# Antibody edits against MORN repeat-containing protein 5

The target was MORN repeat-containing protein 5 from Thalassiosirophycidae, possibly a single domain of it.

Target sequence: MDSSKNNQRPTEEQRPRSLSVENSNYTIAGIKGKYTGEINQEGKPHGSGSFVREHGGITYVGEWRDGGRVREGAYYNGGRLLGNVVWE

Starting antibody Fv, numbered sequentially along each chain: VH: EVQLVESGGGLVKPGGSLRLSCAASGFRFRFQLMHWVRQAPGKGLEWVSSINHDGNNKYYADSVKGRFTISRDNSGNSLFLQMNSLRVEDTAVYYCARLQVPLLDFPNVKVKNNWGQGTLVTVSS VL: QSVLTQTPSASGTPGQRVTISCSGSRSILGRNPVYWFQQFPGAAPQLLIYRNNERPSGVPARFSGSKSDTSASLAISGLRSEDEAHYYCAAFDDSLPRWVFGGGTKVTVL

This is the structural model for those sequences.
Amino acid sequence: MDSSKNNQRPTEEQRPRSLSVENSNYTIAGIKGKYTGEINQEGKPHGSGSFVREHGGITYVGEWRDGGRVREGAYYNGGRLLGNVVWE
Amino acid sequence: EVQLVESGGGLVKPGGSLRLSCAASGFRFRFQLMHWVRQAPGKGLEWVSSINHDGNNKYYADSVKGRFTISRDNSGNSLFLQMNSLRVEDTAVYYCARLQVPLLDFPNVKVKNNWGQGTLVTVSS
Amino acid sequence: QSVLTQTPSASGTPGQRVTISCSGSRSILGRNPVYWFQQFPGAAPQLLIYRNNERPSGVPARFSGSKSDTSASLAISGLRSEDEAHYYCAAFDDSLPRWVFGGGTKVTVL
């Protein structure tokens, strides 16, 4: 839970609110890097987001659920597409 | 259901401008490399432009470089092509396309490939 | 001149095997998988073959592909009248990136 947002007041009239982070340190599947995107209440990637590995500059962009990659995504090196992945 | 719907084509004089739009639905538009591909009447397919998922990298065929600008609005699920200084040779049906490429070293090799129905641009005096 | 070169036409009678060729440089075809698109008159192209020889769901097994470092082939076995269409080879040059299309081959069923 993002404690810096305690003075925000979600209401039942608001649609489900995704929390988000930018360039935050994460270790995903044993790989260190920076995550930008939506997170769940436990601070895990959840929704749309990107993960830039600490070394090599490889970026994964796609959908996440509870810290894991789901549905579809793409890998980039800088602006260059390396390829698409479909998760079953 | 995936849909790509182009609009903004029409008749324009040489030197004129047009802005093409492509409305995307049925997939997560904001992480896709997206493309414009055109086809002159009776001719083959010609790649025109591509834009990466976040809009920070844009690529153009030599024949349109400096005259065309690709852009995207990820919050509105839309792809655009601003076409300036149009020439008769730009006359074509313009397709919006998602043309996925499987990651070569990954065992899951499925791809998604979607084309719109195209919008006709005619450049004529 | 197209980076990928296709013969402009091919023909056969129903039941025959038709082969369409696509040639290109080692720097394109030797480094990148080939894709094939089928286009019926008045319609948008559709993916027929990806990754040299893989078929998307719904594409009949009578369509098959192969590739070398400088050429690719699409074969249509058991030719049917509904196979009359234009066929385009393509590659995704990941160095730019960009898509590269061949000039197309019109298949006529006699």

All structures and changes in binding were computed, and none was checked by measurement.

## Trial 1: heavy F106->E

The edit heavy F106->E, in CDR-H3, was predicted to diminish binding greatly. The phenylalanine had rested against target V85 and W87, whereas the glutamate variant could not be placed reliably on the target. A carboxylate may be a poor neighbour for these nonpolar side chains, but without a dependable structure the cause remained open. The starting design was kept.

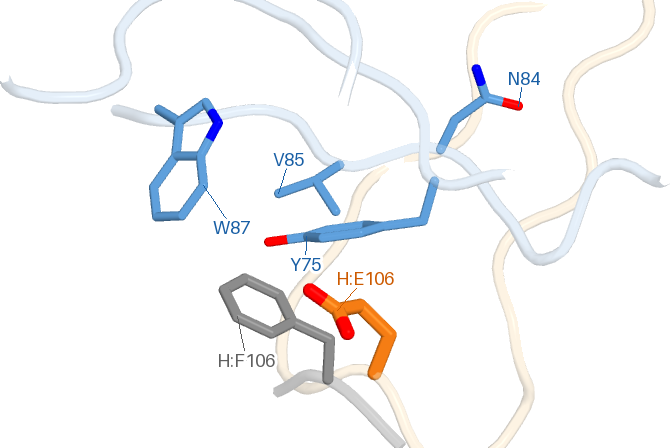
Heavy F106->E is laid onto the earlier pose near target Y75, V85 and W87, with the old side chain gray, the new one orange and target residues blue. Throughout, dashed lines are the polar contacts of just the one model drawn; the description keeps to bonds found in a majority of the models.

## Trial 2: heavy L33->I

With heavy L33->I, in CDR-H1, the modelled interaction got stronger. Leucine had touched only target L81. Isoleucine lay against A74, Y76, L81 and G83, and its backbone hydrogen-bonded to N84. The antibody also shifted: heavy R28 and Q32 reached target E72, while heavy N57 and Y59 let go of G79 and heavy V101 left L81.

Isoleucine branches closer to the backbone than leucine, which probably suited this largely nonpolar patch of strand, although the new pose may have contributed too. The variant became the best design so far.

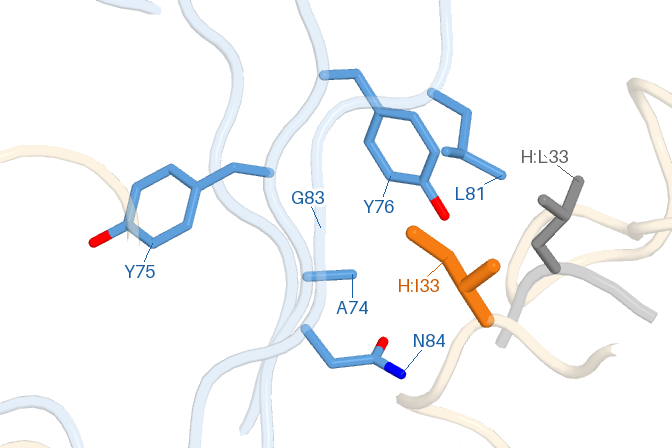
Heavy L33->I is shown with target A74, Y76, L81, G83 and N84.

## Trial 3: heavy I33->H

The heavy I33->H variant was expected to be a much weaker binder. Histidine formed a hydrogen bond with target Y76 and still touched L81, but it gave up A74, G83 and the backbone bond to N84. The pose moved, restoring contacts with G79 while pulling heavy R28 and F31 off target E72. A flat, polar ring apparently could not replace the fit of a branched aliphatic side chain, and I33 was retained.

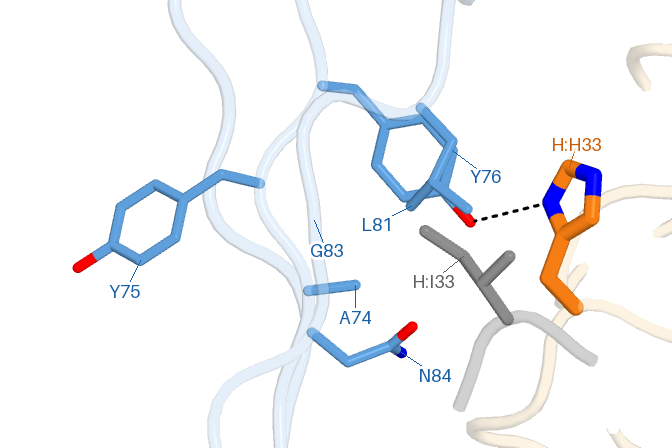
Heavy I33->H is shown with target A74, Y76, L81, G83 and N84.

## Trial 4: heavy K112->E

Heavy K112->E, in CDR-H3, was predicted to boost binding. Lysine and glutamate both lay against target V86, and no salt bridge appeared, so the contacts did not explain the gain. Reversing the charge might have favored a useful shape of this lysine-containing loop, but that was conjecture. E112 joined I33 in the best design so far.

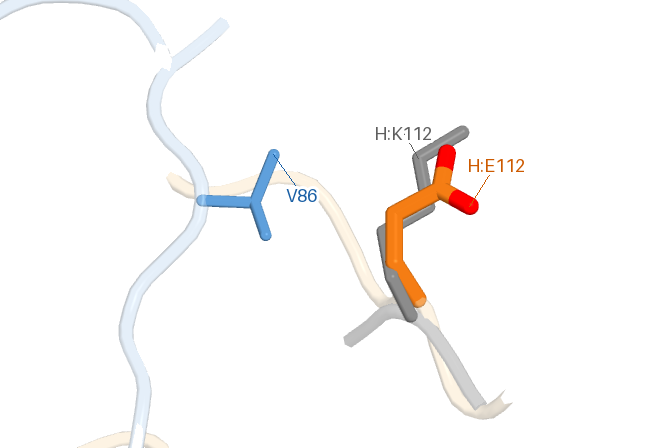
Heavy K112->E is shown beside target V86.

## Trial 5: heavy Y59->W

After heavy Y59->W, in CDR-H2, the design ranked far worse. In the best design so far, the tyrosine leaned on target L81 and hydrogen-bonded to its backbone. Tryptophan yielded no trustworthy model of the complex. Its larger ring lacks the tyrosine hydroxyl, so crowding and a lost hydrogen bond were both plausible causes. The edit was dropped.

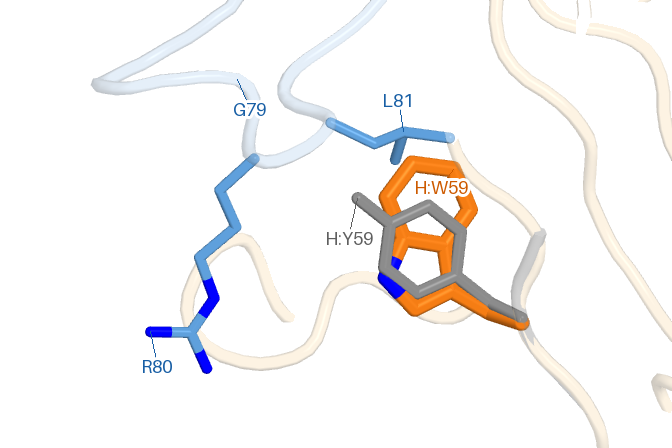
Heavy Y59->W is laid onto the earlier pose beside target G79, R80 and L81.

## Trial 6: heavy I33->V

Heavy I33->V weakened the modelled interaction. Valine kept the contacts with target Y76 and L81 and the backbone bond to N84, against which it also packed, but it fell short of A74 and G83. Elsewhere, the backbones of heavy V101 and L103 gained hydrogen bonds to target Y75, and light S95 lost one to R80.

Valine shares the branching of isoleucine but is a carbon shorter, which suggested that reach mattered as well as shape. I33 stayed.

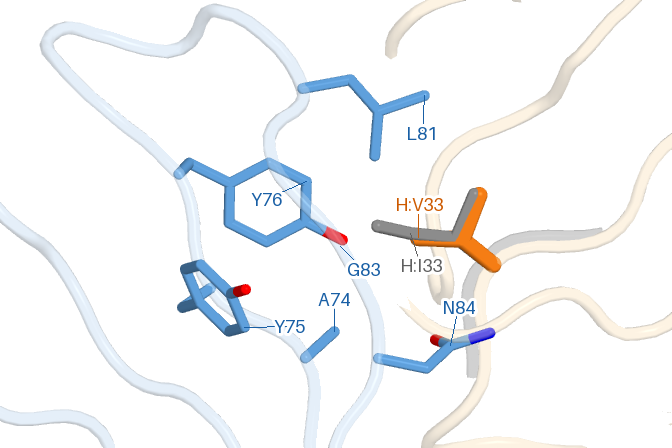
Heavy I33->V is shown with target A74, Y76, L81, G83 and N84.

## Trial 7: heavy Q32->N

A large drop in binding was predicted for heavy Q32->N, in CDR-H1. Glutamine had lain against target E72 and N84 while hydrogen-bonding to the backbone of G73. Asparagine still touched N84 but bonded to E72 instead, and heavy Q100 picked up a contact with N84. The same amide on a shorter stem apparently could not reach the strand backbone, and the substitute bond did not compensate. Q32 was kept.

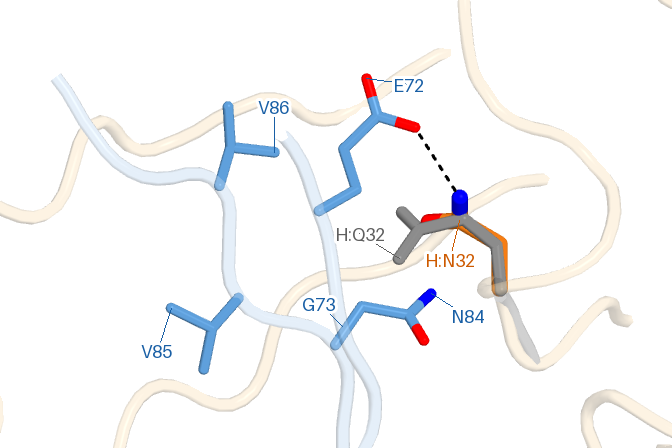
Heavy Q32->N is shown with target E72, G73 and N84.

## Trial 8: heavy E112->L

The design carrying heavy E112->L was expected to be a weaker binder. Leucine preserved the contact with target V86 and added N84, and heavy Y59 gained a hydrogen bond to the G79 backbone. However, heavy R28 and light S95 lost their backbone bonds to target E72 and R80, and light F92 came away from L82.

Glutamate had now outranked both lysine and leucine, although all touched V86. This hinted at an indirect role for its charge rather than for local packing, and E112 was retained.

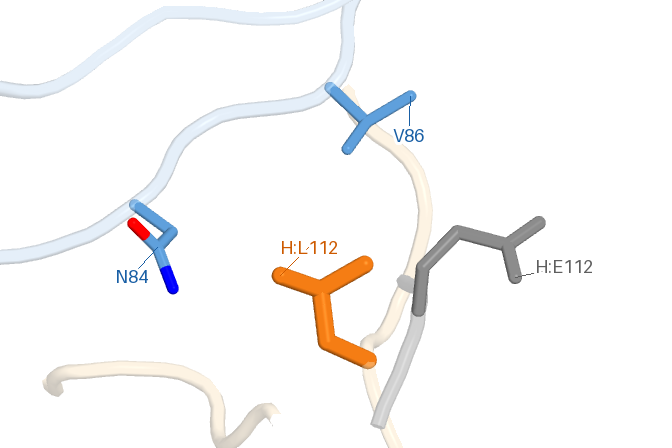
Heavy E112->L is shown with target N84 and V86.

## Trial 9: heavy I33->E

The modelled interaction got much weaker with heavy I33->E. Glutamate only grazed target Y76 and L81, losing the hold that isoleucine had on A74, G83 and N84. As with histidine, the antibody shifted and heavy R28 and F31 left target E72, while contacts formed with G79, L81 and N84 elsewhere. Burying a carboxylate on this patch would cost it its water without offering a charged partner, which probably accounted for the loss. The edit was discarded.

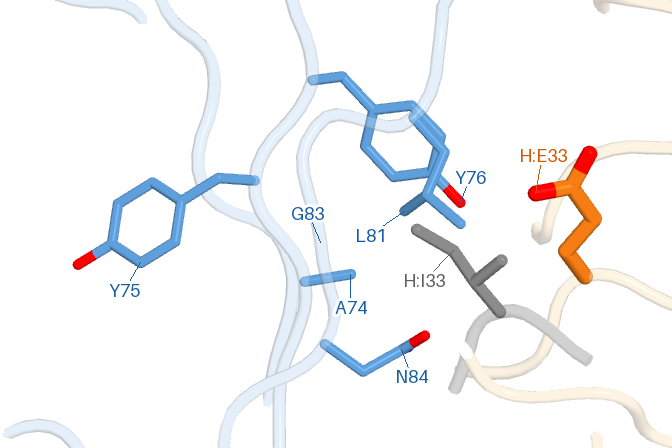
Heavy I33->E is shown with target A74, Y76, L81, G83 and N84.

## Trial 10: heavy Q32->S

Heavy Q32->S ranked worse than the best design so far. Serine merely brushed target N84 and reproduced neither the packing of glutamine on E72 nor its bond to the G73 backbone. This again pointed to a need for length, although the contacts did not show why the still shorter serine was less damaging than asparagine. Glutamine remained in place.

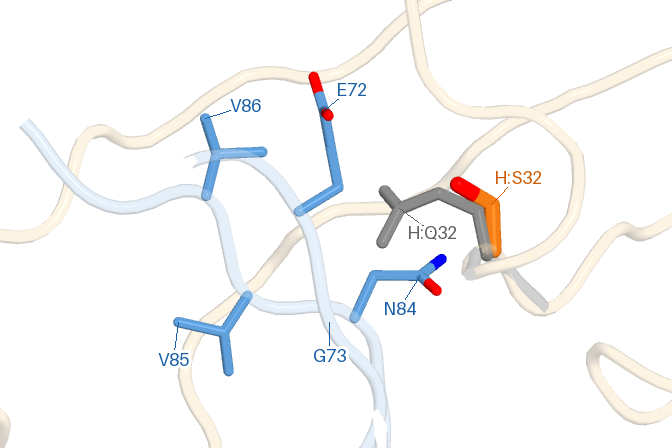
Heavy Q32->S is shown with target E72, G73 and N84.

## Trial 11: heavy Q32->F

Heavy Q32->F was predicted to diminish binding sharply. Where glutamine had fitted between target E72 and N84, phenylalanine left the position of the antibody uncertain. The ring cannot supply the side-chain hydrogen bond to G73 and may have been too bulky for this polar spot. Size alone did not seem to substitute for a long, flexible amide, and Q32 was kept.

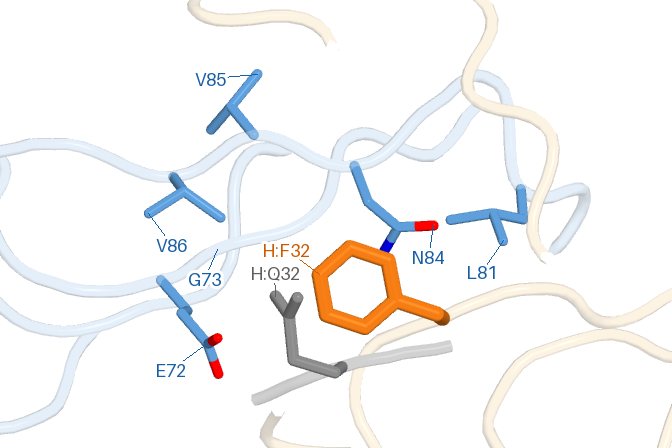
Heavy Q32->F is shown with target E72, G73, L81 and N84.

## Trial 12: heavy F106->K

With heavy F106->K, the modelled interaction stayed about the same. By this stage the phenylalanine sat on target Y75 and W87. Lysine made no persistent contact with the target, while heavy V101 gained one with L82.

The aromatic contact therefore appeared dispensable in this design, and loss of the ring alone was a doubtful explanation for trial 1. The difference might have reflected charge, or the changed pose and sequence since that trial. F106 was retained.

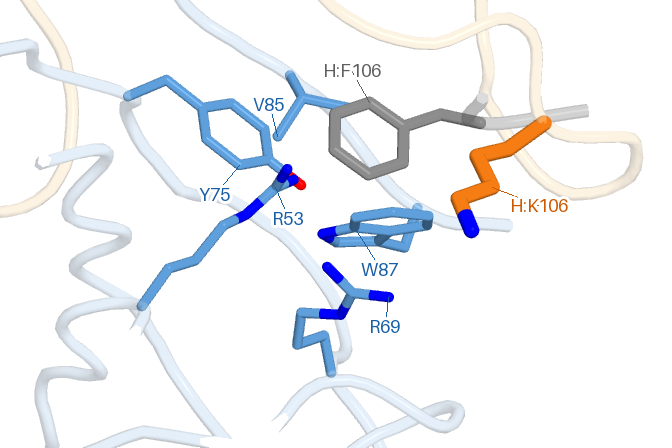
Heavy F106->K is shown with target R53, R69, Y75, V85 and W87.

## Trial 13: heavy Y59->H

The heavy Y59->H variant was expected to be a weaker binder. Histidine still rested on target L81 but lacked the hydrogen bond that tyrosine made to its backbone, and light S95 lost its bond to R80. Together with the tryptophan result, this suggested that an aromatic ring was not enough and that the well-placed tyrosine hydroxyl mattered. Y59 stayed.

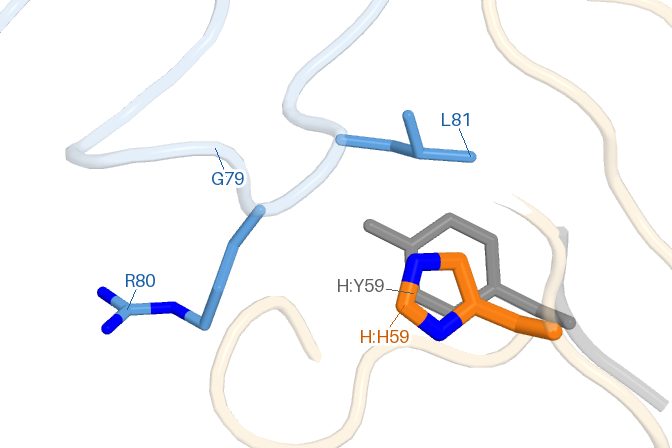
Heavy Y59->H is shown with target G79, R80 and L81.

## Trial 14: heavy H53->I

Heavy H53->I, in CDR-H2, ranked far worse. Isoleucine lay against target V61 and Y76 as histidine had, but both the side-chain and backbone hydrogen bonds to Y76 disappeared. Heavy F31 also left target S48 and E63, and heavy I33 left Y76. New contacts from heavy Q100 and V101 to target N84 and V85 did not offset this. The polar bonds to Y76 probably helped seat the neighbouring CDR-H1 loop as well, and H53 was kept.

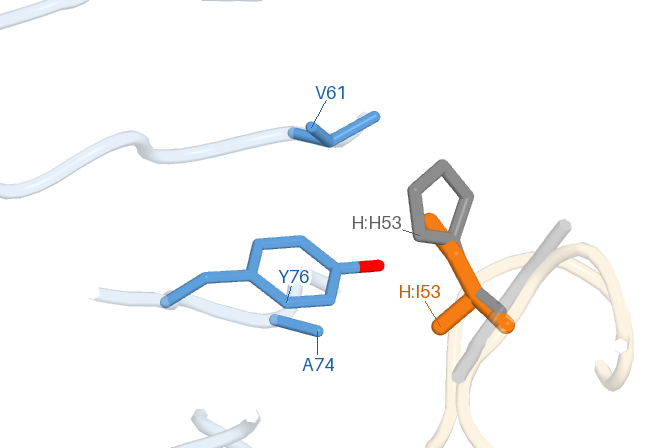
Heavy H53->I is shown with target V61, A74 and Y76.

## Trial 15: light P97->N

Light P97->N, in CDR-L3, was predicted to boost binding. Proline had only packed against target L81. Asparagine touched both R80 and L81 and hydrogen-bonded to the backbones of G79 and L81. Heavy Y59 gained a bond to the G79 backbone and heavy Q100 reached G83, while light F92 left L82 and light S95 lost its bond to R80.

Unlike proline, asparagine can donate and accept hydrogen bonds through its side chain, which probably suited the accessible backbone where this target loop enters a strand. The edit was carried forward.

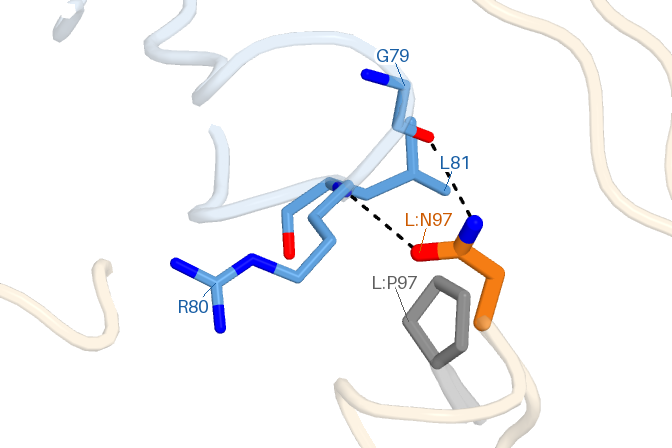
Light P97->N is shown with target G79, R80 and L81.

## The final design and what the predictions favor

The best design overall combined heavy L33->I, heavy K112->E and light P97->N. It was expected to be a much stronger binder than the start, and its interface was modelled with confidence.

Final sequence: VH: EVQLVESGGGLVKPGGSLRLSCAASGFRFRFQIMHWVRQAPGKGLEWVSSINHDGNNKYYADSVKGRFTISRDNSGNSLFLQMNSLRVEDTAVYYCARLQVPLLDFPNVKVENNWGQGTLVTVSS VL: QSVLTQTPSASGTPGQRVTISCSGSRSILGRNPVYWFQQFPGAAPQLLIYRNNERPSGVPARFSGSKSDTSASLAISGLRSEDEAHYYCAAFDDSLNRWVFGGGTKVTVL

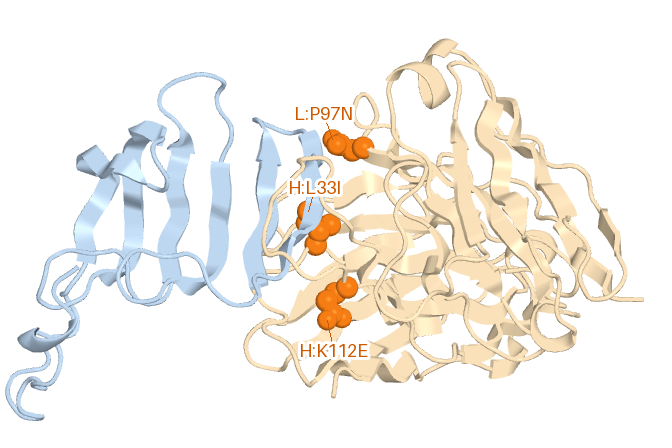
The final complex is shown with the target pale blue, the antibody pale orange and the side chains that differ from the start as orange spheres.

The predictions favored a snug nonpolar fit on the target's strands, surrounded by precisely placed hydrogen bonds. At the centre, target A74, Y76, L81 and G83 were best served by isoleucine at heavy 33. Around it, the preferred residues were a long amide at heavy 32 to reach the G73 backbone, histidine at heavy 53 to bond with Y76, and tyrosine at heavy 59 with asparagine at light 97 to engage the backbone from G79 to L81.

Glutamate was preferred at heavy 112, for reasons the contacts left unclear, and heavy 106 tolerated lysine in place of phenylalanine. The final model also had salt bridges from heavy R28 and R98 to target E63 and E72, respectively, and backbone pairing of heavy N108 and K110 with target E88 and V86, but no trial edited these positions.

The predictions argued against polar, charged or shorter side chains at heavy 33, shorter or aromatic ones at heavy 32, other rings at heavy 59, and glutamate at heavy 106. They also discouraged trading the polar residues at heavy 53 and 112 for aliphatic ones, even where the local packing survived.